The target is the Thoeris anti-defense 2-like domain-containing protein from Tenacibaculum.

Target sequence: MDNNTSTVGTGRSLVDFGEAVKALKEGKRIQRRGWNGKGMFVFMQVPSSVPAEFVPKMSSLPETVKEAFSRRFDSMSKDLKGDADIRYQNQLAMVYPDNNIYGWLASPSDLLSEDWMILD

Starting nanobody, numbered sequentially along the chain: QVQLVESGGGLVQAGGSLRLSCGASGTTLRFPDMGWYRQASGKQRELVASILVNGEAMYADSVKGRFTISRDNAKNTVYLQMNSLKPEDTAVYYCKAVYYYRGRFTNYWGQGTQVTVSS

All structures and outcomes here are predicted, and none rests on a binding measurement.

Problem: How does the nanobody fare with F31→L/F105→V, in CDR1 and CDR3?

Solution: It greatly underperforms the start in silico. F31 has no stable target contact, but F105 lies against target P47, S48, S49 and R87, a surface valine may be too small to cover. The candidate has no reliable pose.

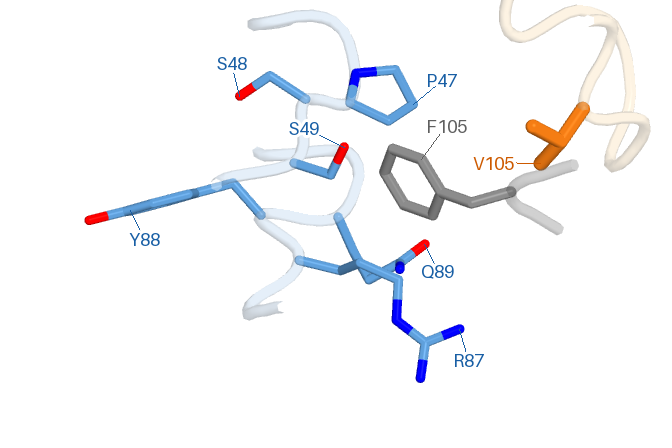
F105→V near target P47, S48, S49 and R87, with the old side chain gray, the new one orange and target residues blue. Only one of the repeated predictions is pictured each time, with dashes for its possible hydrogen bonds; the text counts only contacts that most of the models share.

Problem: What follows from L52→S/M58→V in CDR2?

Solution: The candidate underperforms badly in silico. Binder L52 touches target V50, and binder M58 reaches target F54, K57 and M58. Shortening both plausibly strips away hydrophobic contact, though the new pose is too uncertain to tell.

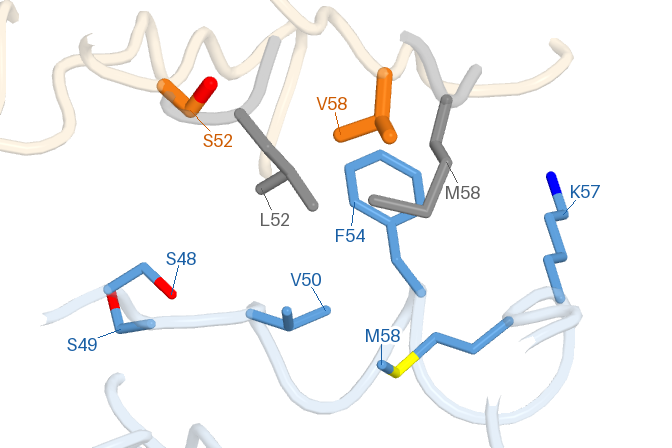
L52→S/M58→V near target V50, F54, K57 and M58.

Problem: What about V53→I/Y100→L, in CDR2 and CDR3?

Solution: This pair underperforms in silico, with no dependable pose. V53 rests on target V46, while Y100 covers target P47 and hydrogen-bonds to target Q89 and N90. Leucine's side chain cannot make such bonds, which may matter.

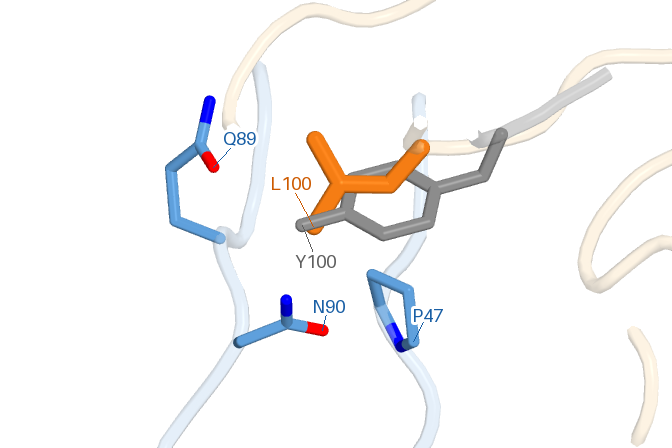
Y100→L near target P47, Q89 and N90.

Problem: How does D33→N/G103→R, in CDR1 and CDR3, compare?

Solution: It outperforms the start in silico and becomes the running best. N33 keeps the aspartate's hydrogen bond to the target S49 backbone but loses target S48. R103 retains glycine's backbone bond to target Q89, while its long polar side chain lies against that residue and bonds to target N90. That reach may help, though neither swap is isolated.

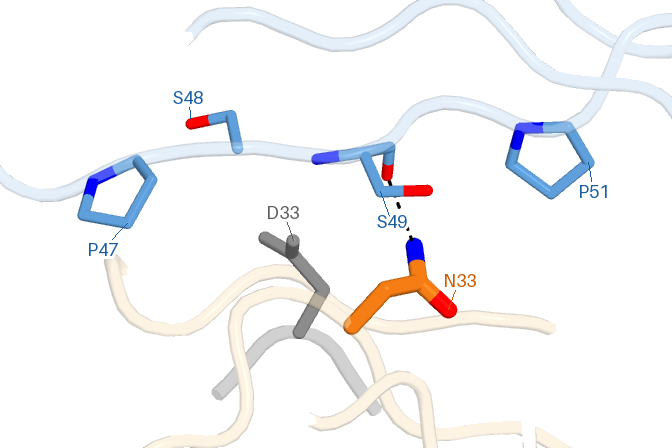
D33→N beside target S48 and S49.

Problem: What does L52→P/T106→S, in CDR2 and CDR3, do?

Solution: The candidate outperforms the running best in silico and replaces it. Position 52 only grazes the target before and after, and 106 has no stable contact. Nearby, binder V53 and N54 gain contact with target S48, so proline may act indirectly by shaping CDR2.

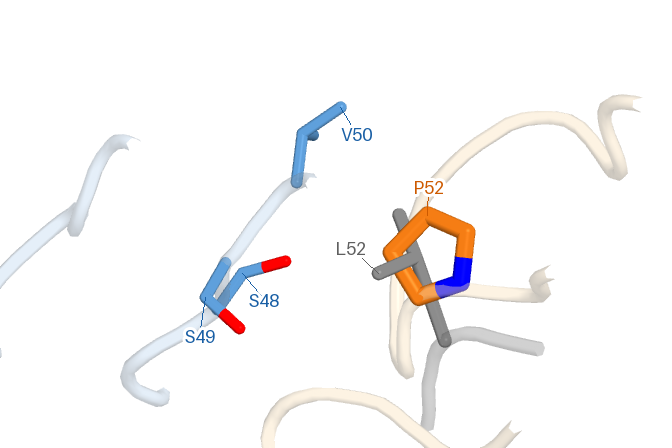
L52→P near target S48, S49 and V50.

Problem: What is the effect of S50→E/Y100→F, in CDR2 and CDR3?

Solution: In silico, it underperforms by a wide margin. Binder S50 sits against target P51 and F54, a nonpolar patch probably ill suited to glutamate. Phenylalanine also lacks the hydroxyl that lets Y100 bond to target Q89 and N90. No trustworthy pose emerges.

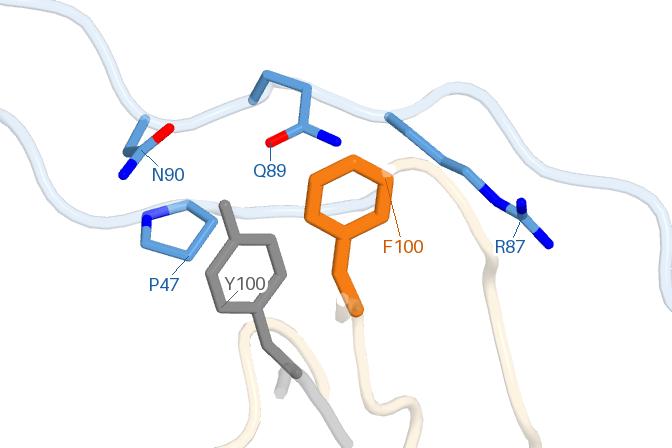
Y100→F near target P47, Q89 and N90, with the variant laid onto the earlier design's pose.

Problem: How does Y100→S/R103→G in CDR3 fare?

Solution: It underperforms the running best in silico. S100 still touches target P47 but no longer bonds to target Q89 or N90, and G103 keeps only the backbone bond to Q89. The short residues apparently leave these target amides underserved.

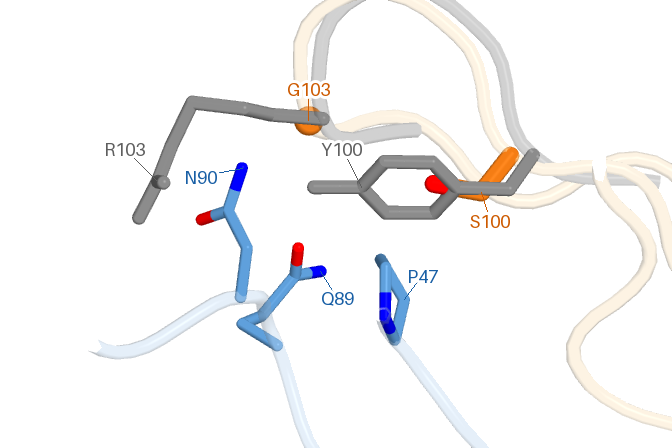
Y100→S/R103→G beside target P47, Q89 and N90.

Problem: And R103→Y/F105→Y in the same loop?

Solution: These swaps underperform in silico. Y103 touches target N90 without arginine's hydrogen bond. Y105 gains bonds to the backbone of target S48 and Y88 but gives up phenylalanine's contact with target P47 and Q89, perhaps a poor trade.

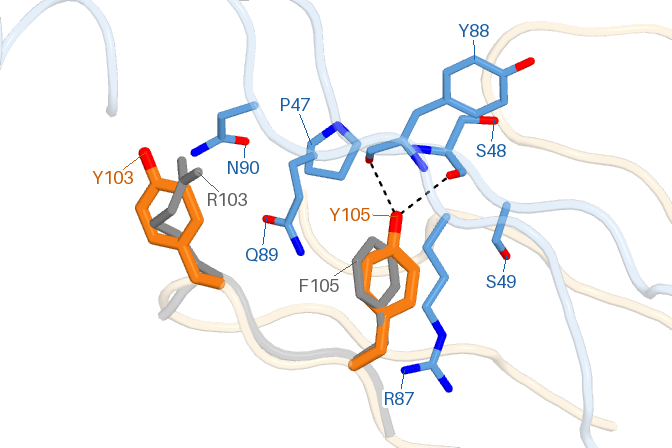
R103→Y/F105→Y among target P47, S48, Y88, Q89 and N90.

Problem: What comes of P52→L/N54→E/V98→F, across CDR2 and CDR3?

Solution: The result underperforms heavily in silico. Binder N54 hydrogen-bonds to target S48, while P52 and V98 only brush the target. Reverting the proline, adding charge or adding bulk could each disturb the fit, and without a credible pose the cause stays open.

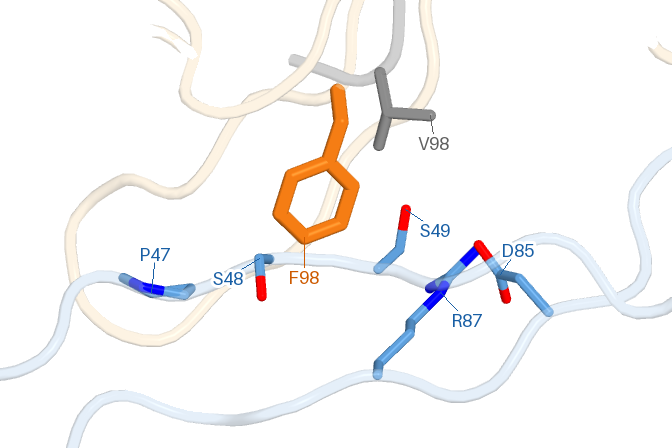
V98→F near target S49, D85 and R87.

Problem: How about P32→V/Y100→S/F105→W, in CDR1 and CDR3?

Solution: This candidate underperforms in silico. V32 keeps proline's contact with target P47 and S48, and W105 adds target Y88. However, S100 lacks tyrosine's bond to target N90, and binder N33 lets go of target S49. Those losses may outweigh the larger ring.

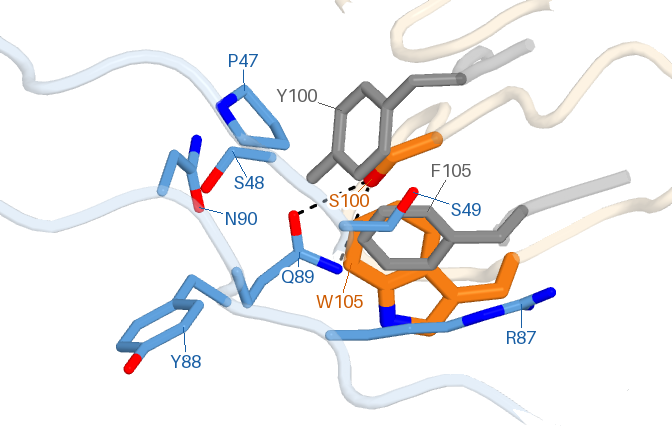
Y100→S/F105→W among target P47, R87, Y88, Q89 and N90.

Problem: What happens with N54→V/R103→K, in CDR2 and CDR3?

Solution: It roughly matches the running best in silico and is not carried forward. V54 rests against target S48, bonding through its own backbone. K103 preserves arginine's bonds to target Q89 and N90, suggesting that either long, basic side chain can serve.

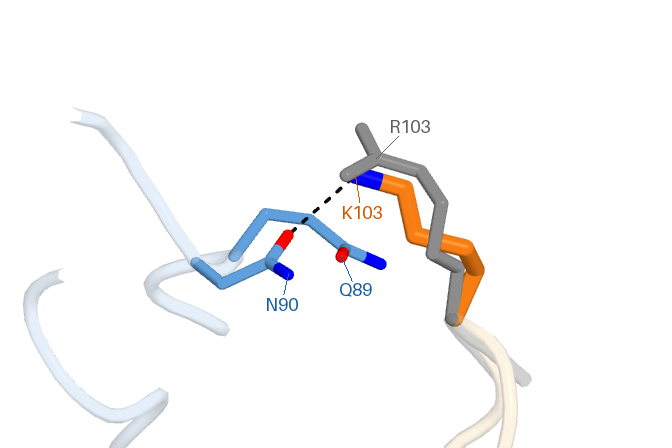
R103→K beside target Q89 and N90.

Problem: Where does P32→Y/Y59→K/F105→Y, one swap per CDR, land?

Solution: It underperforms severely in silico, and its pose is unreliable. Tyrosine may crowd the place P32 fills against target P47 and S48, or shift position 105 off P47 as before. Binder Y59 bonds through its backbone to target K57, which could repel a lysine.

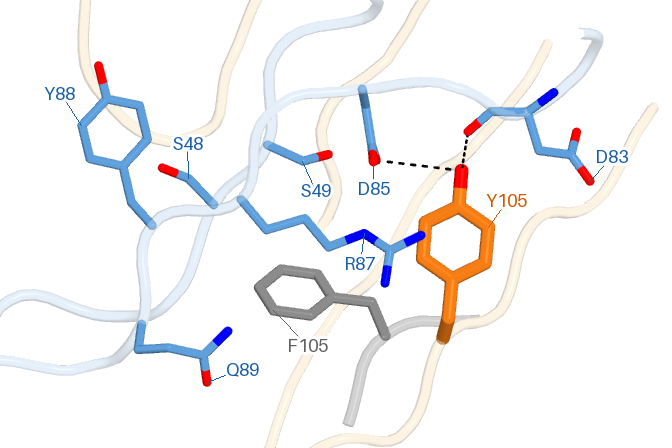
F105→Y near target S48, R87, Y88 and Q89.

Problem: What does L29→R/R30→P/N54→W, in CDR1 and CDR2, bring?

Solution: The candidate outperforms in silico and is the new running best. Neither R29 nor P30 has a lasting target contact. Where N54 only bonded to target S48, W54 spreads across target Q45, S48 and Y88 and hydrogen-bonds to S48 and the target V46 backbone. Binder P32 also gains a backbone bond to target S48. The broad indole is the likeliest contributor, although the CDR1 swaps could help shape their loop.

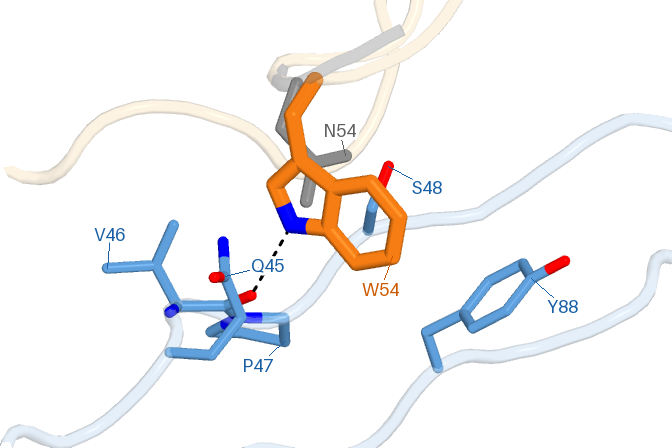
N54→W against target Q45, V46, S48 and Y88.

Problem: How does P32→R/W54→D, in CDR1 and CDR2, perform?

Solution: It underperforms in silico. The pose shifts, with R32 leaving target S48 for target V46 and the P47 backbone. D54 only skims target V46, and binder S50 loses target P51 and F54. Aspartate seems unable to replace the indole's surface.

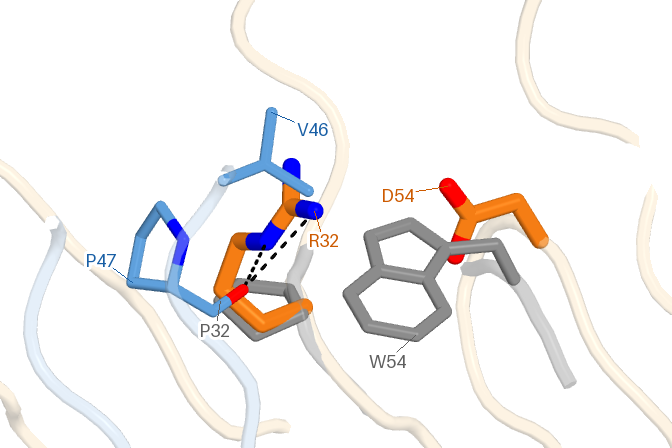
P32→R/W54→D near target V46 and P47, with the old binder laid onto the new pose.

Problem: What about P32→Q/N107→H, in CDR1 and CDR3?

Solution: The pair underperforms the running best in silico. Q32 preserves proline's contacts, and H107 gains a hold on target D83 and D85 that asparagine lacked. Yet binder W54 loses target Q45 and its bond to target S48, hinting that rigid P32 helps seat it.

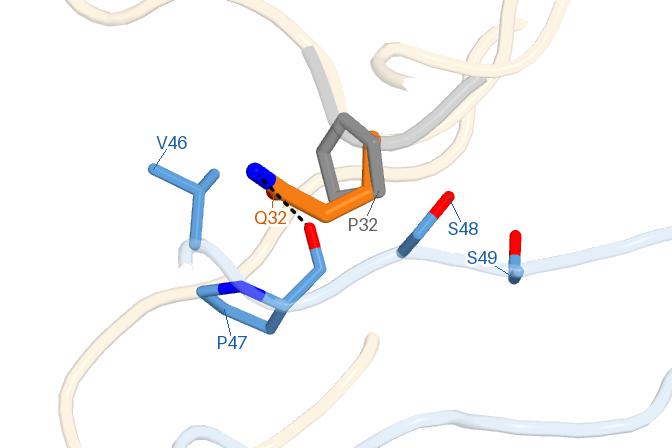
P32→Q beside target P47 and S48.

Problem: What results from S50→L/Y59→Q/R103→H, in CDR2 and CDR3?

Solution: In silico, the candidate underperforms sharply. L50 still meets target P51 and F54, and Q59 makes a backbone bond to target K57. The shorter H103 loses the bond to target N90, as does binder Y100. Leucine may also be too bulky for serine's place.

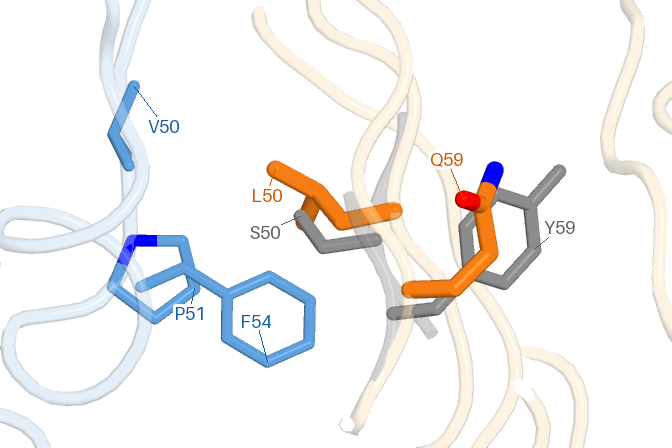
S50→L/Y59→Q with target V50, P51 and F54.

Problem: How does S50→D/V98→L/Y100→F, in CDR2 and CDR3, compare?

Solution: It underperforms by far in silico. D50 puts a charge against nonpolar target P51 and F54, and L98 remains marginal. F100 touches target Q89 and N90 without tyrosine's hydrogen bonds, and binder P32 and V53 lose target S48. Any of these changes could contribute.

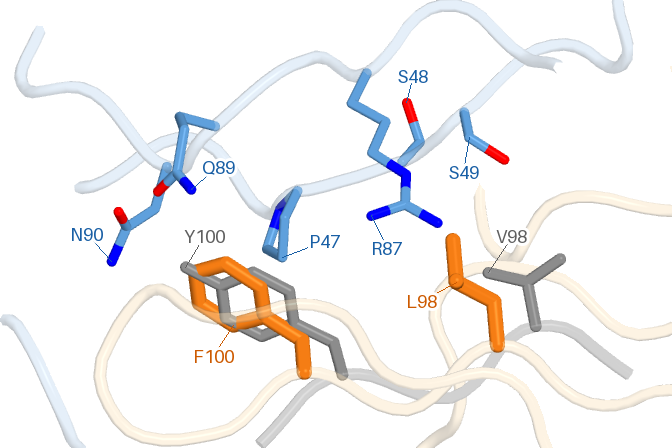
V98→L/Y100→F near target P47, S49, Q89 and N90.

Problem: What is the outcome of P32→L/Y59→W, in CDR1 and CDR2?

Solution: The swaps greatly underperform in silico. L32 stays against target P47 and S48 but loses the backbone bond to S48, and binder W54 slips off target Q45. W59, like tyrosine, hardly reaches the target. These modest changes do not fully explain the drop.

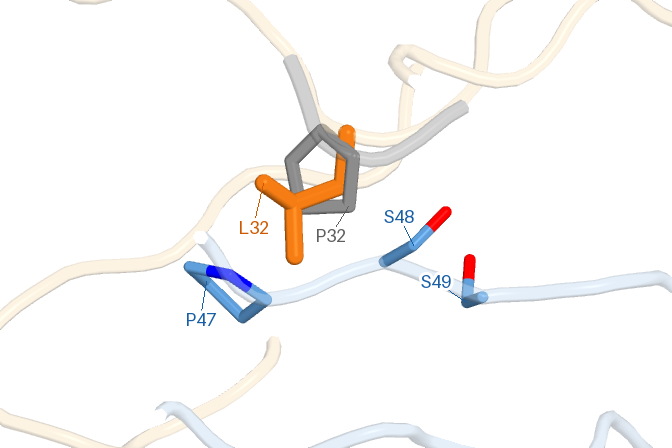
P32→L beside target P47 and S48.

Problem: How does S50→D/E56→D in CDR2 fare?

Solution: The candidate underperforms strongly in silico. Binder E56 hydrogen-bonds to target S59, including its backbone, whereas the shorter D56 makes no stable contact. D50 again sets a carboxylate against target P51 and F54, where shedding water is probably costly.

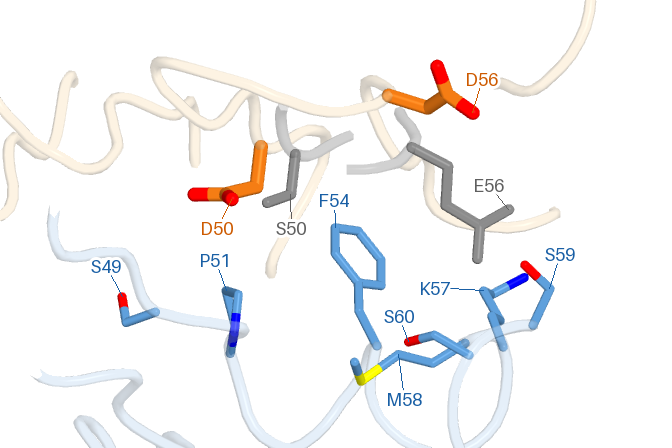
S50→D/E56→D near target P51, F54 and S59.

The overall best carries L29→R/R30→P/D33→N/L52→P/N54→W/G103→R/T106→S. It far outperforms the start in silico, with a confidently predicted interface.

Final sequence: QVQLVESGGGLVQAGGSLRLSCGASGTTRPFPNMGWYRQASGKQRELVASIPVWGEAMYADSVKGRFTISRDNAKNTVYLQMNSLKPEDTAVYYCKAVYYYRRRFSNYWGQGTQVTVSS

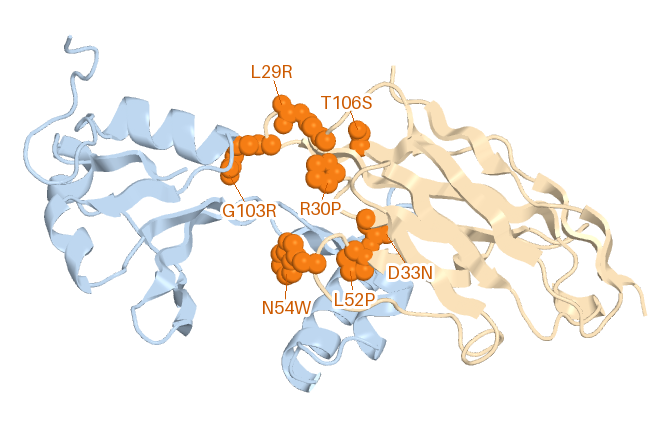
The final complex, with the target pale blue, the binder pale orange and side chains that differ from the start as orange spheres.

The predictions favor a binder that covers target residues 45 to 51 and 87 to 90, plus the helix bearing target F54 and K57. Since swaps always come in groups, each preference is an inference. Along the first stretch, they favor compact P32, hydrogen-bonding N33 and a broad aromatic W54, with P52 possibly shaping CDR2. For target Q89 and N90, they favor Y100, with both ring and hydroxyl, and a long basic residue at 103, while F105 covers target P47 and R87.

Around the helix, the favored binder keeps a small, neutral S50, hydrophobic M58 and framework L47, and framework D61 in a salt bridge with target K57. Binder E56 supplies the length to reach target S59. The predictions discourage charge or bulk at binder position 50, acids at 54, shorter side chains at 56 and 58, and the replacements tried for P32, Y100 and F105.